Substitutions in a minibinder against a Pleosporales Ecp2 effector domain protein

The binder covered a mixed surface of strands, loops and short helices on its target, an Ecp2 effector protein domain-containing protein from Pleosporales. One part of this surface offered arginines, a phenylalanine and several aspartates. Another offered a hydrophobic patch of leucine, tyrosine and tryptophan, bordered by methionine and aspartate. All structures were predicted, and all changes in binding were computed from them rather than measured.

Target sequence: MRGLSLTRTTTTLLLALGAGLATGDDTVTSGRIKVQLFAAPGYLSEVSVDAYNNVCLSLDNNLIDGLVQSILVGGHDVATVLQRNDSWNCRFYDNYDCEGDMDTYLTVPDGVNNLGSYGWATRIHGLRCRNFDLGDD

Starting minibinder, 74 residues: MSVKFLKKIVTKNYIKYIFEVDGNEVVIQKAKKAKKEDEYYIGNLDSISGKFAFEEVREIKKKAVEILKEKGLI

Co-folded model of the target and the binder:
């Protein structure tokens, strides 16, 4: 019962102490924000992508391309996203080049439960996120 | 469509302008550090889901910015 069996009980403790994966997920940094794209409304069927500051991320060759129906920015659940304290902002484009005026993109600062409510379900092909703390407008 | 400015709110990272649009609260906001006028967006998109189509959302933003300019707020 002692030795390896206690180690397996303390393995739960050691894994819990090493559970930095649960608390160490850096979904928001100064230069990169993780964006969760979902193939269904209500945050279902997640694909995570990395958006770098002011760089167009084309979904060309991403399996989620043409399937996005909901979005979370900077977190994997609503509570985490709503607790963000940063200046990141993301535009989601109906084209692969992140180009055009306000007819061609939807700005989503935190999340959209159902893009279909706006006629934007499956329209997203690119995104560009900016961290305004970095001062490059 | 009726677009009526209610108030300005300044938070740590954002400037928010609260409007009433056909009985719904719509938040027009930008990051404080954004310098360009075209960086305004609707900050409560989920809360007005089902109330406006995308074309209406775009028009609300356009009219709201025009009102803010007329009032000298931007």
């Amino acid at each position: 019962m002692r030795g390896l069996s206690l180690t397996r009980t303390t393995t739960t403790l050691l894994l819990a102490l090493g559970a930095g994966l649960a608390t160490g997920d850096d979904t928001v940094t100064s230069g990169r924000i993780k964006v969760q794209l979902f193939a269904a409304p209500g945050y279902l069927s997640e694909v995570s992508v990395d958006a770098y500051n002011n760089v167009c991320l084309s979904l060309d060759n991403n399996l989620i391309d043409g399937l996005v129906q909901s979005i979370l920015v900077g977190g994997h659940d609503v509570a985490t996203v709503l607790q963000r304290n940063d200046s990141w902002n993301c535009r989601f484009y109906d084209n692969y080049d992140c180009e055009g005026d306000m007819d061609t993109y939807l700005t989503v600062p935190d999340g959209v439960n159902n893009l279909g409510s706006y006629g934007w379900a499956t329209r997203i092909h690119g995104l560009r996120c900016r961290n305004f703390d970095l001062g490059d407008d | 469509m009726s677009v009526k400015f209610l108030k300005k709110i300044v938070t740590k990272n954002y400037i928010k302008y609260i409007f009433e649009v056909d009985g719904n609260e719509v938040v027009i906001q930008k990051a404080k550090k954004a310098k360009k006028e075209d960086e305004y967006y609707i900050g409560n998109l989920d809360s007005i889901s089902g109330k406006f189509a995308f074309e209406e959302v775009r028009e609300i933003k356009k009219k709201a910015v025009e009102i803010l300019k007329e009032k000298g707020l931007i």

In the starting model, binder Ala31, Lys33, Ala34 and Glu39 gathered around target Phe132, while binder Leu45, Phe54 and Val57 covered the patch formed by target Leu106, Tyr118 and Trp120. Each step made one substitution in the current lead, initially the starting design, and was judged against it.

1. G43E placed an acidic side chain at a binder loop position where glycine had only grazed target Pro109. The modelled interaction became much weaker. No reliable pose emerged, so the new contacts were unknown. The loop may have needed the small size or backbone freedom of glycine.

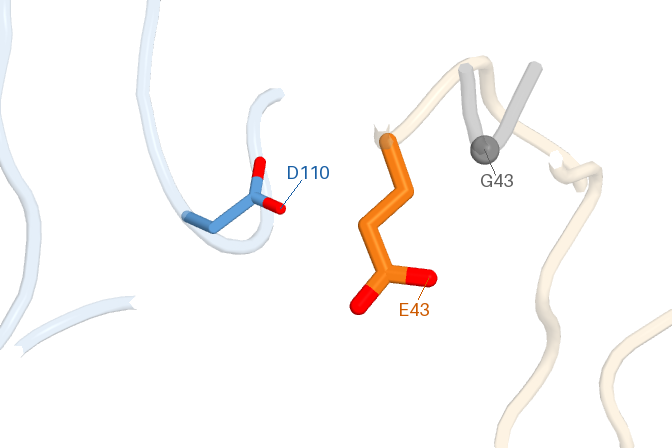
G43E near target Asp110, with the old side chain in gray, the new one in orange and target residues in blue, as in all close-ups. Each close-up shows one of several predicted models, with close polar atoms joined by dashes; a bond that most other predictions lack is treated as absent in the text.

2. Binder Glu39, in a loop, formed salt bridges with target Arg91 and Arg130 and rested against Phe132. Its substitution, E39L, was predicted to be strongly deleterious, and the variant could not be placed with confidence. Leucine can lie against an aromatic ring but cannot pair with arginine, which suggested that the charge mattered here.

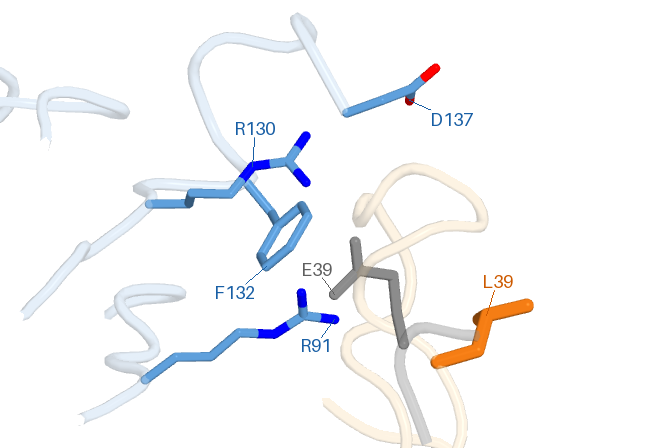
E39L laid onto the earlier design's pose, with target Arg91, Arg130 and Phe132.

3. K35Y exchanged a binder loop lysine, which lay against target Asp137, for tyrosine. The modelled interface deteriorated sharply, leaving the binding geometry uncertain. A flexible, positive side chain probably suited the acidic end of the target chain better than a bulky neutral ring.

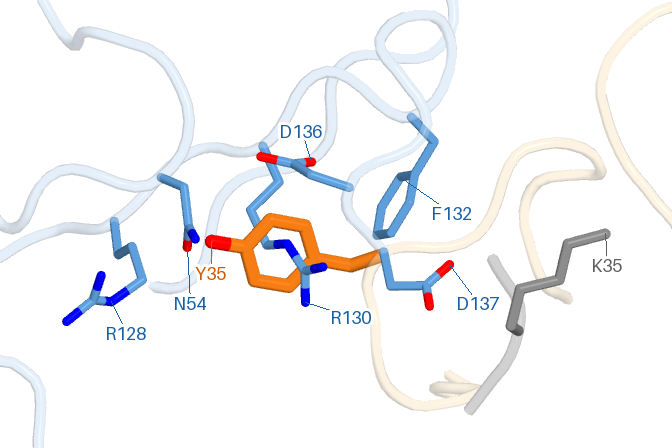
K35Y superimposed on the earlier design's pose, with target Phe132, Asp136 and Asp137 among the residues drawn.

4. A34E lengthened and charged a binder loop residue whose methyl group had touched target Phe132. The modelled interaction was far weaker, and no dependable arrangement of the chains was found. A carboxylate was presumably a poor replacement for a small nonpolar group against that ring.

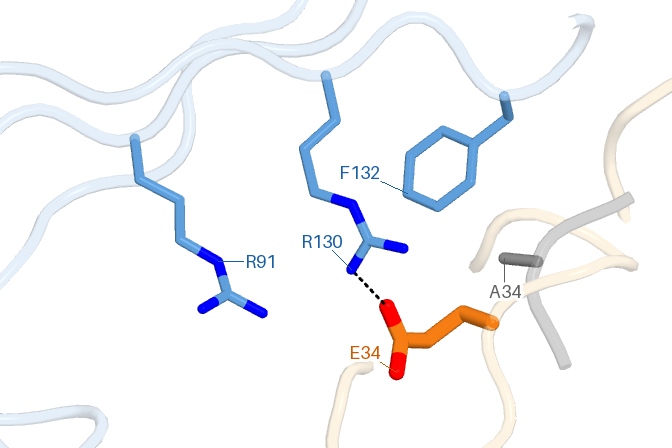
A34E with target Arg91, Arg130 and Phe132.

5. Binder Asp46, another loop residue, contacted target Val112 and hydrogen-bonded to the backbone of target Asn113. D46Y was predicted to be highly deleterious. The pose was too uncertain to assign contacts, but tyrosine was probably unable to reproduce the close approach of a short carboxylate to the target backbone.

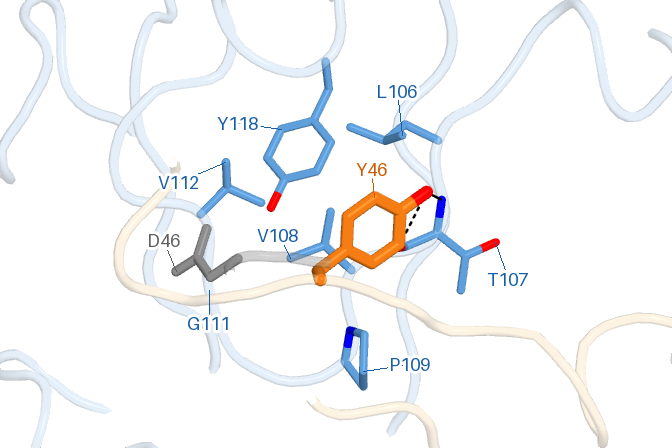
D46Y with target residues including Pro109, Gly111, Val112 and Tyr118.

6. F54K put lysine in the binder helix where phenylalanine had sat against target Asp103, Leu106 and Trp120. The modelled interface deteriorated severely, with no trustworthy pose. Although lysine might have paired with the aspartate, the likely cost was a charge in place of a ring on a largely hydrophobic patch.

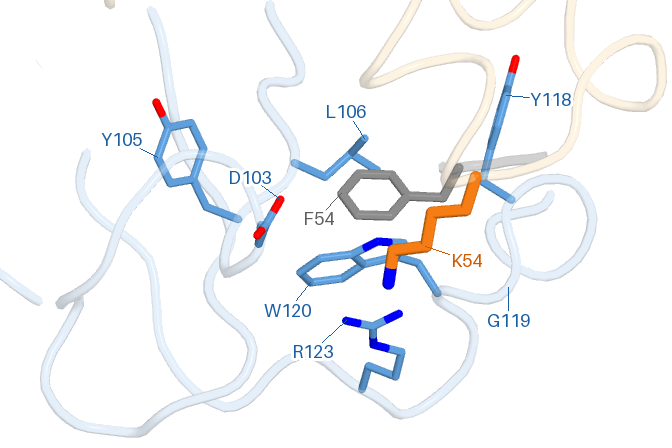
F54K laid onto the earlier design's pose, near target Asp103, Leu106, Tyr118 and Trp120.

7. Y41R replaced the binder loop tyrosine that lay across target Asn89, Thr107 and Pro109. The modelled interaction weakened greatly, and the starting design remained the current lead. The variant had no well-defined placement. Arginine may have lacked the broad, rigid face needed to cover these uncharged residues.

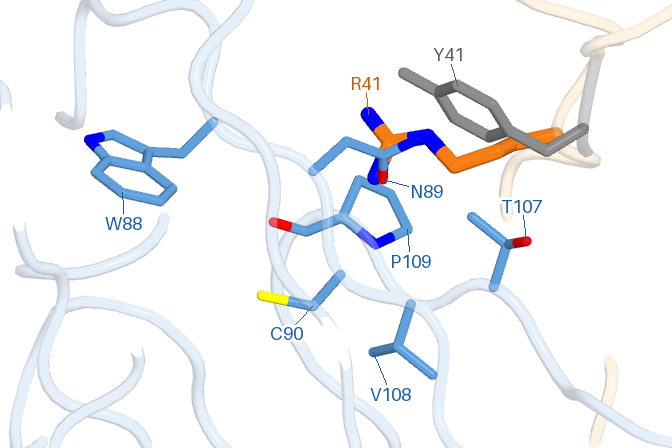
Y41R superimposed on the earlier design's pose, near target Asn89, Thr107 and Pro109.

8. In the binder helix, Arg58 contacted target Met102 and Asp103 and formed a salt bridge with the latter. With R58K, the modelled interaction became much stronger, and the variant became the current lead. Lys58 kept the methionine contact and the salt bridge. Elsewhere, binder Asp38 gained a salt bridge with target Arg91 and binder Leu45 reached target Val112, although binder Glu55 came close to the like-charged target Asp103. The slimmer lysine may have let the binder settle better as a whole, since the local contacts alone did not explain so large a gain.

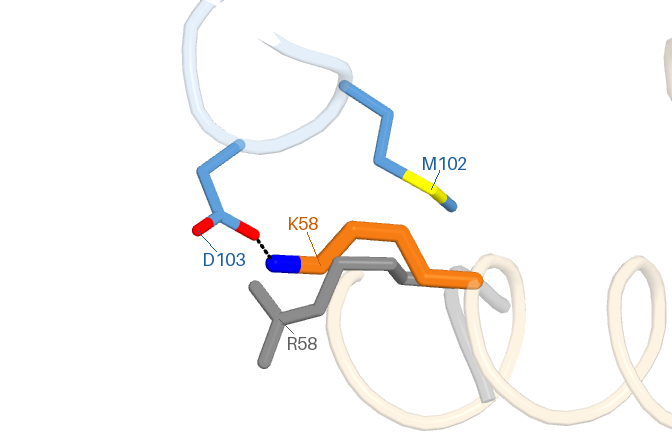
R58K with target Met102 and Asp103.

9. K61E reversed the charge of a binder helix residue that touched target Met102. The modelled interface improved, and the substitution was carried forward with R58K. Glu61 still touched the methionine. Binder Tyr14 gained a hydrogen bond to the backbone of target Trp88, binder Phe54 gained contact with target Asp103 and Tyr105, and binder Glu55 no longer lay close to that aspartate. However, binder Lys58 lost its salt bridge, and binder Tyr41 lost contact with target Asn89. The benefit therefore seemed to be indirect, perhaps arising from a small shift of the helix.

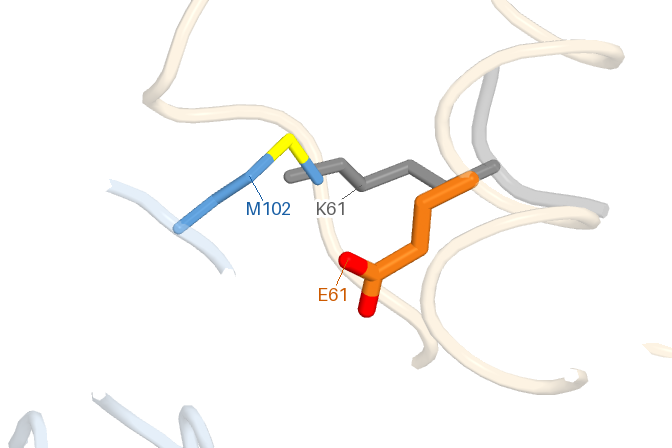
K61E with target Met102.

10. G43E was made again, now in the lead carrying R58K and K61E, where binder Gly43 had no consistent target contact. It was predicted to be strongly deleterious and was not kept. Glu43 only brushed target Pro109 and Asp110. Among other shifts, binder Glu39 lost its salt bridge with target Arg91, and binder Asn13 lost its hydrogen bond to the backbone of target Asp86. Together with step 1, this suggested that glutamate disturbed the loop while adding little contact of its own.

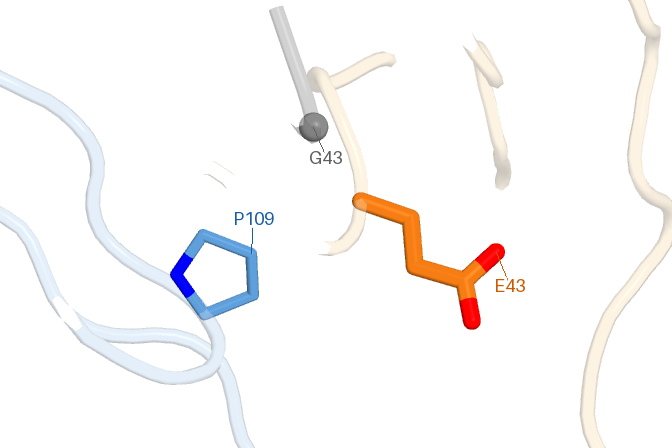
G43E with target Pro109.

11. A53Y introduced a large ring just before the binder helix, where alanine had made no lasting contact with the target. The modelled interaction became far weaker. Tyr53 made only glancing contact with target Ser117 and Tyr118. Binder Asp46 shifted its packing from target Asn113 to Gly111, and binder Asp38 lost both its salt bridge and its backbone hydrogen bond to target Arg91. Accommodating the ring may have displaced the binder at the expense of these distant contacts.

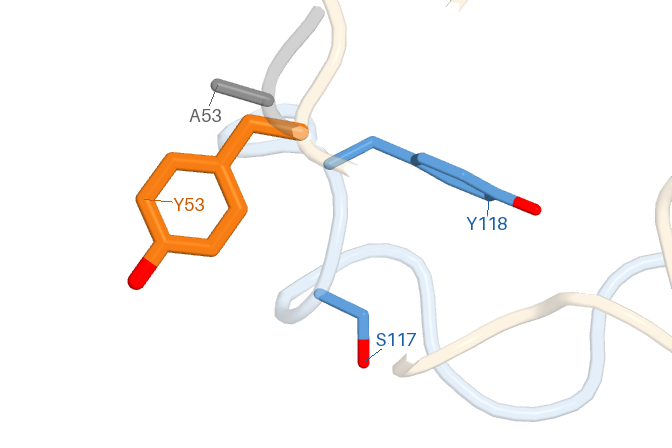
A53Y with target Ser117 and Tyr118.

12. Binder Ser49, in a loop, hydrogen-bonded to target Ser117 and, through its backbone, to target Tyr118. S49A, which removed the hydroxyl, was predicted to be beneficial and joined R58K and K61E in the current lead. Ala49 retained only the backbone bond. Binder Phe54 gained contact with target Tyr118, while binder Lys62 lost a salt bridge with target Asp103. The serine's hydrogen bond was possibly worth little in competition with water, and its removal may have allowed closer packing around the tyrosine.

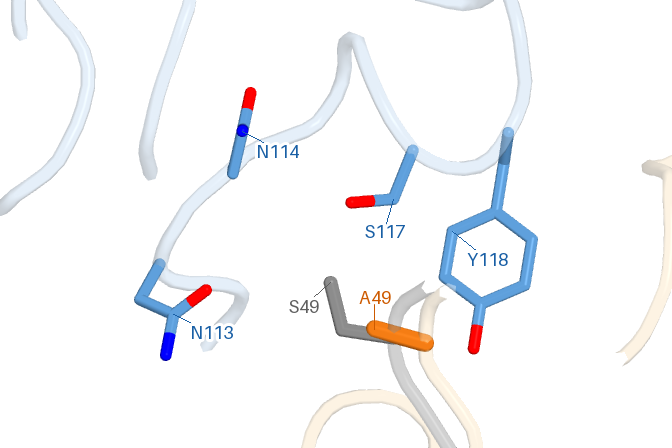
S49A with target Asn113, Asn114, Ser117 and Tyr118.

13. K58W altered the binder helix lysine, which by then lay against target Met102 and hydrogen-bonded to the backbones of target Met102 and Tyr105. The modelled interface deteriorated, so lysine was retained. Trp58 contacted target Met102 and Asp103 but made neither hydrogen bond. Since lysine had also outperformed arginine, the position appeared to favor a slender chain with a compact charged tip over a broad, flat group.

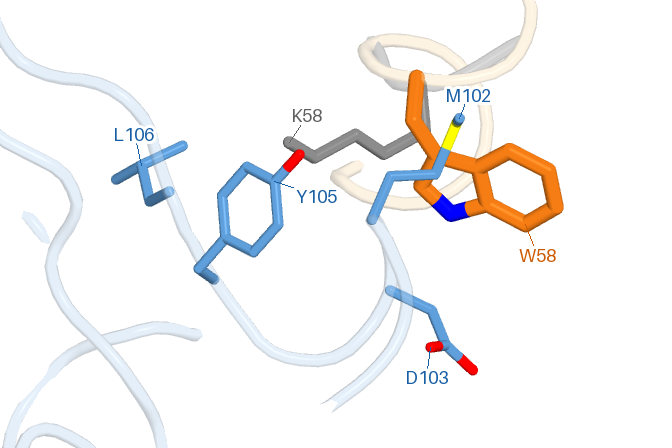
K58W with target Met102, Asp103, Tyr105 and Leu106.

14. In the current lead, binder Phe54 was nestled among target Asp103, Tyr105, Leu106, Tyr118 and Trp120. F54W enlarged its ring, and the modelled interaction weakened markedly. Trp54 still met target Leu106, Tyr118 and Trp120 but no longer Asp103 or Tyr105, and binder Tyr14 lost its hydrogen bond to the backbone of target Asp86. Aromatic character alone seemed insufficient, with the site probably matching the shape of the smaller ring.

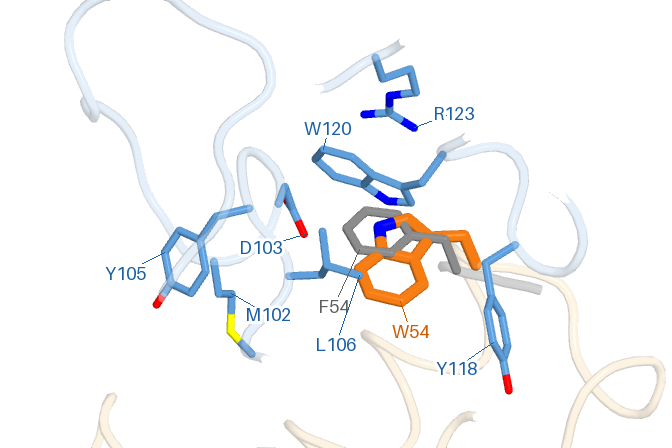
F54W with target residues including Asp103, Tyr105, Leu106, Tyr118 and Trp120.

15. F54K was then repeated in the current lead, removing the ring from the same cluster of target residues. The substitution was predicted to be severely deleterious and, as in step 6, gave no credible pose. The results at this position were consistent with a need for both hydrophobicity and a close fit.

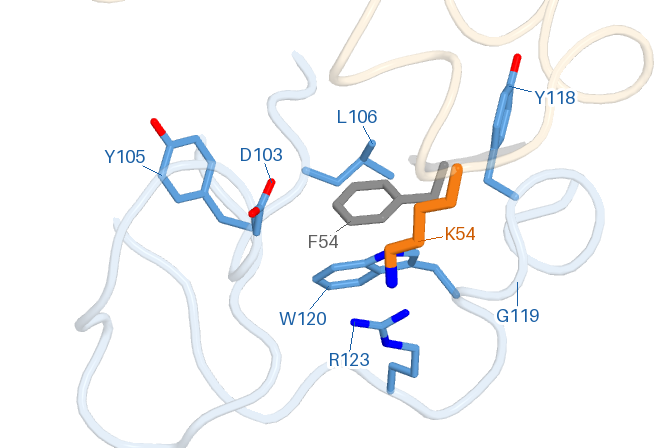
F54K laid onto the earlier design's pose, near target Tyr105, Leu106, Tyr118 and Trp120.

16. K33D reversed the charge of a binder loop lysine that leaned on target Phe132 and formed a salt bridge with target Asp133. The modelled interaction got weaker, and the current lead was unchanged. Asp33 made neither contact and sat close to the target aspartate, while binder Phe54 lost contact with target Tyr118. Exchanging attraction for repulsion was the likeliest cause.

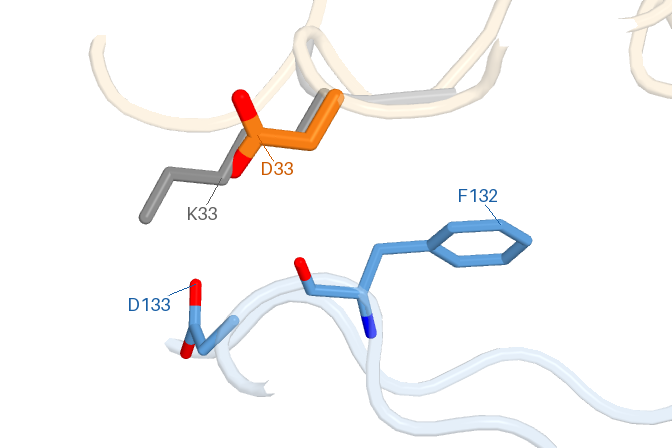
K33D with target Phe132 and Asp133.

The best design overall was the lead from step 12, which carried S49A, R58K and K61E. Its modelled interaction was much stronger than that of the starting design, and its interface was predicted with confidence.

Final sequence: MSVKFLKKIVTKNYIKYIFEVDGNEVVIQKAKKAKKEDEYYIGNLDSIAGKFAFEEVKEIEKKAVEILKEKGLI

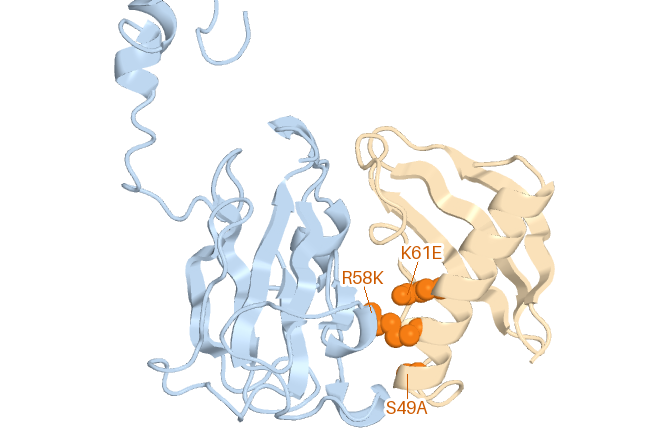
The whole final complex, with the target in pale blue, the binder in pale orange and side chains that differ from the start as orange spheres.

Taken together, the predictions favored a binder that engaged both the hydrophobic and the charged parts of the surface. The patch around target Leu106, Tyr118 and Trp120 was best served by phenylalanine at binder position 54, accompanied by the untested Leu45 and Val57. Nearby, the preferred binder residues were alanine at 49, lysine at 58 to reach the target backbone, and glutamate at 61. Around target Phe132, the models favored a small Ala34 on the binder and complementary charges: Glu39 facing target Arg91 and Arg130, and Lys33 and Lys35 near the target's acidic end. Binder Tyr41 and Asp46 supplied a flat ring and a short hydrogen-bonding side chain along the intervening loop.

The predictions argued against lysine or the larger tryptophan at binder position 54, broader side chains at 58, loss of the acid at 39, and acids at 33, 34 or 43. They also disfavored arginine at 41 and tyrosine at 35, 46 or 53. Binder Gly43 and Ala53 were best left small in these models, even though they had little or no contact with the target.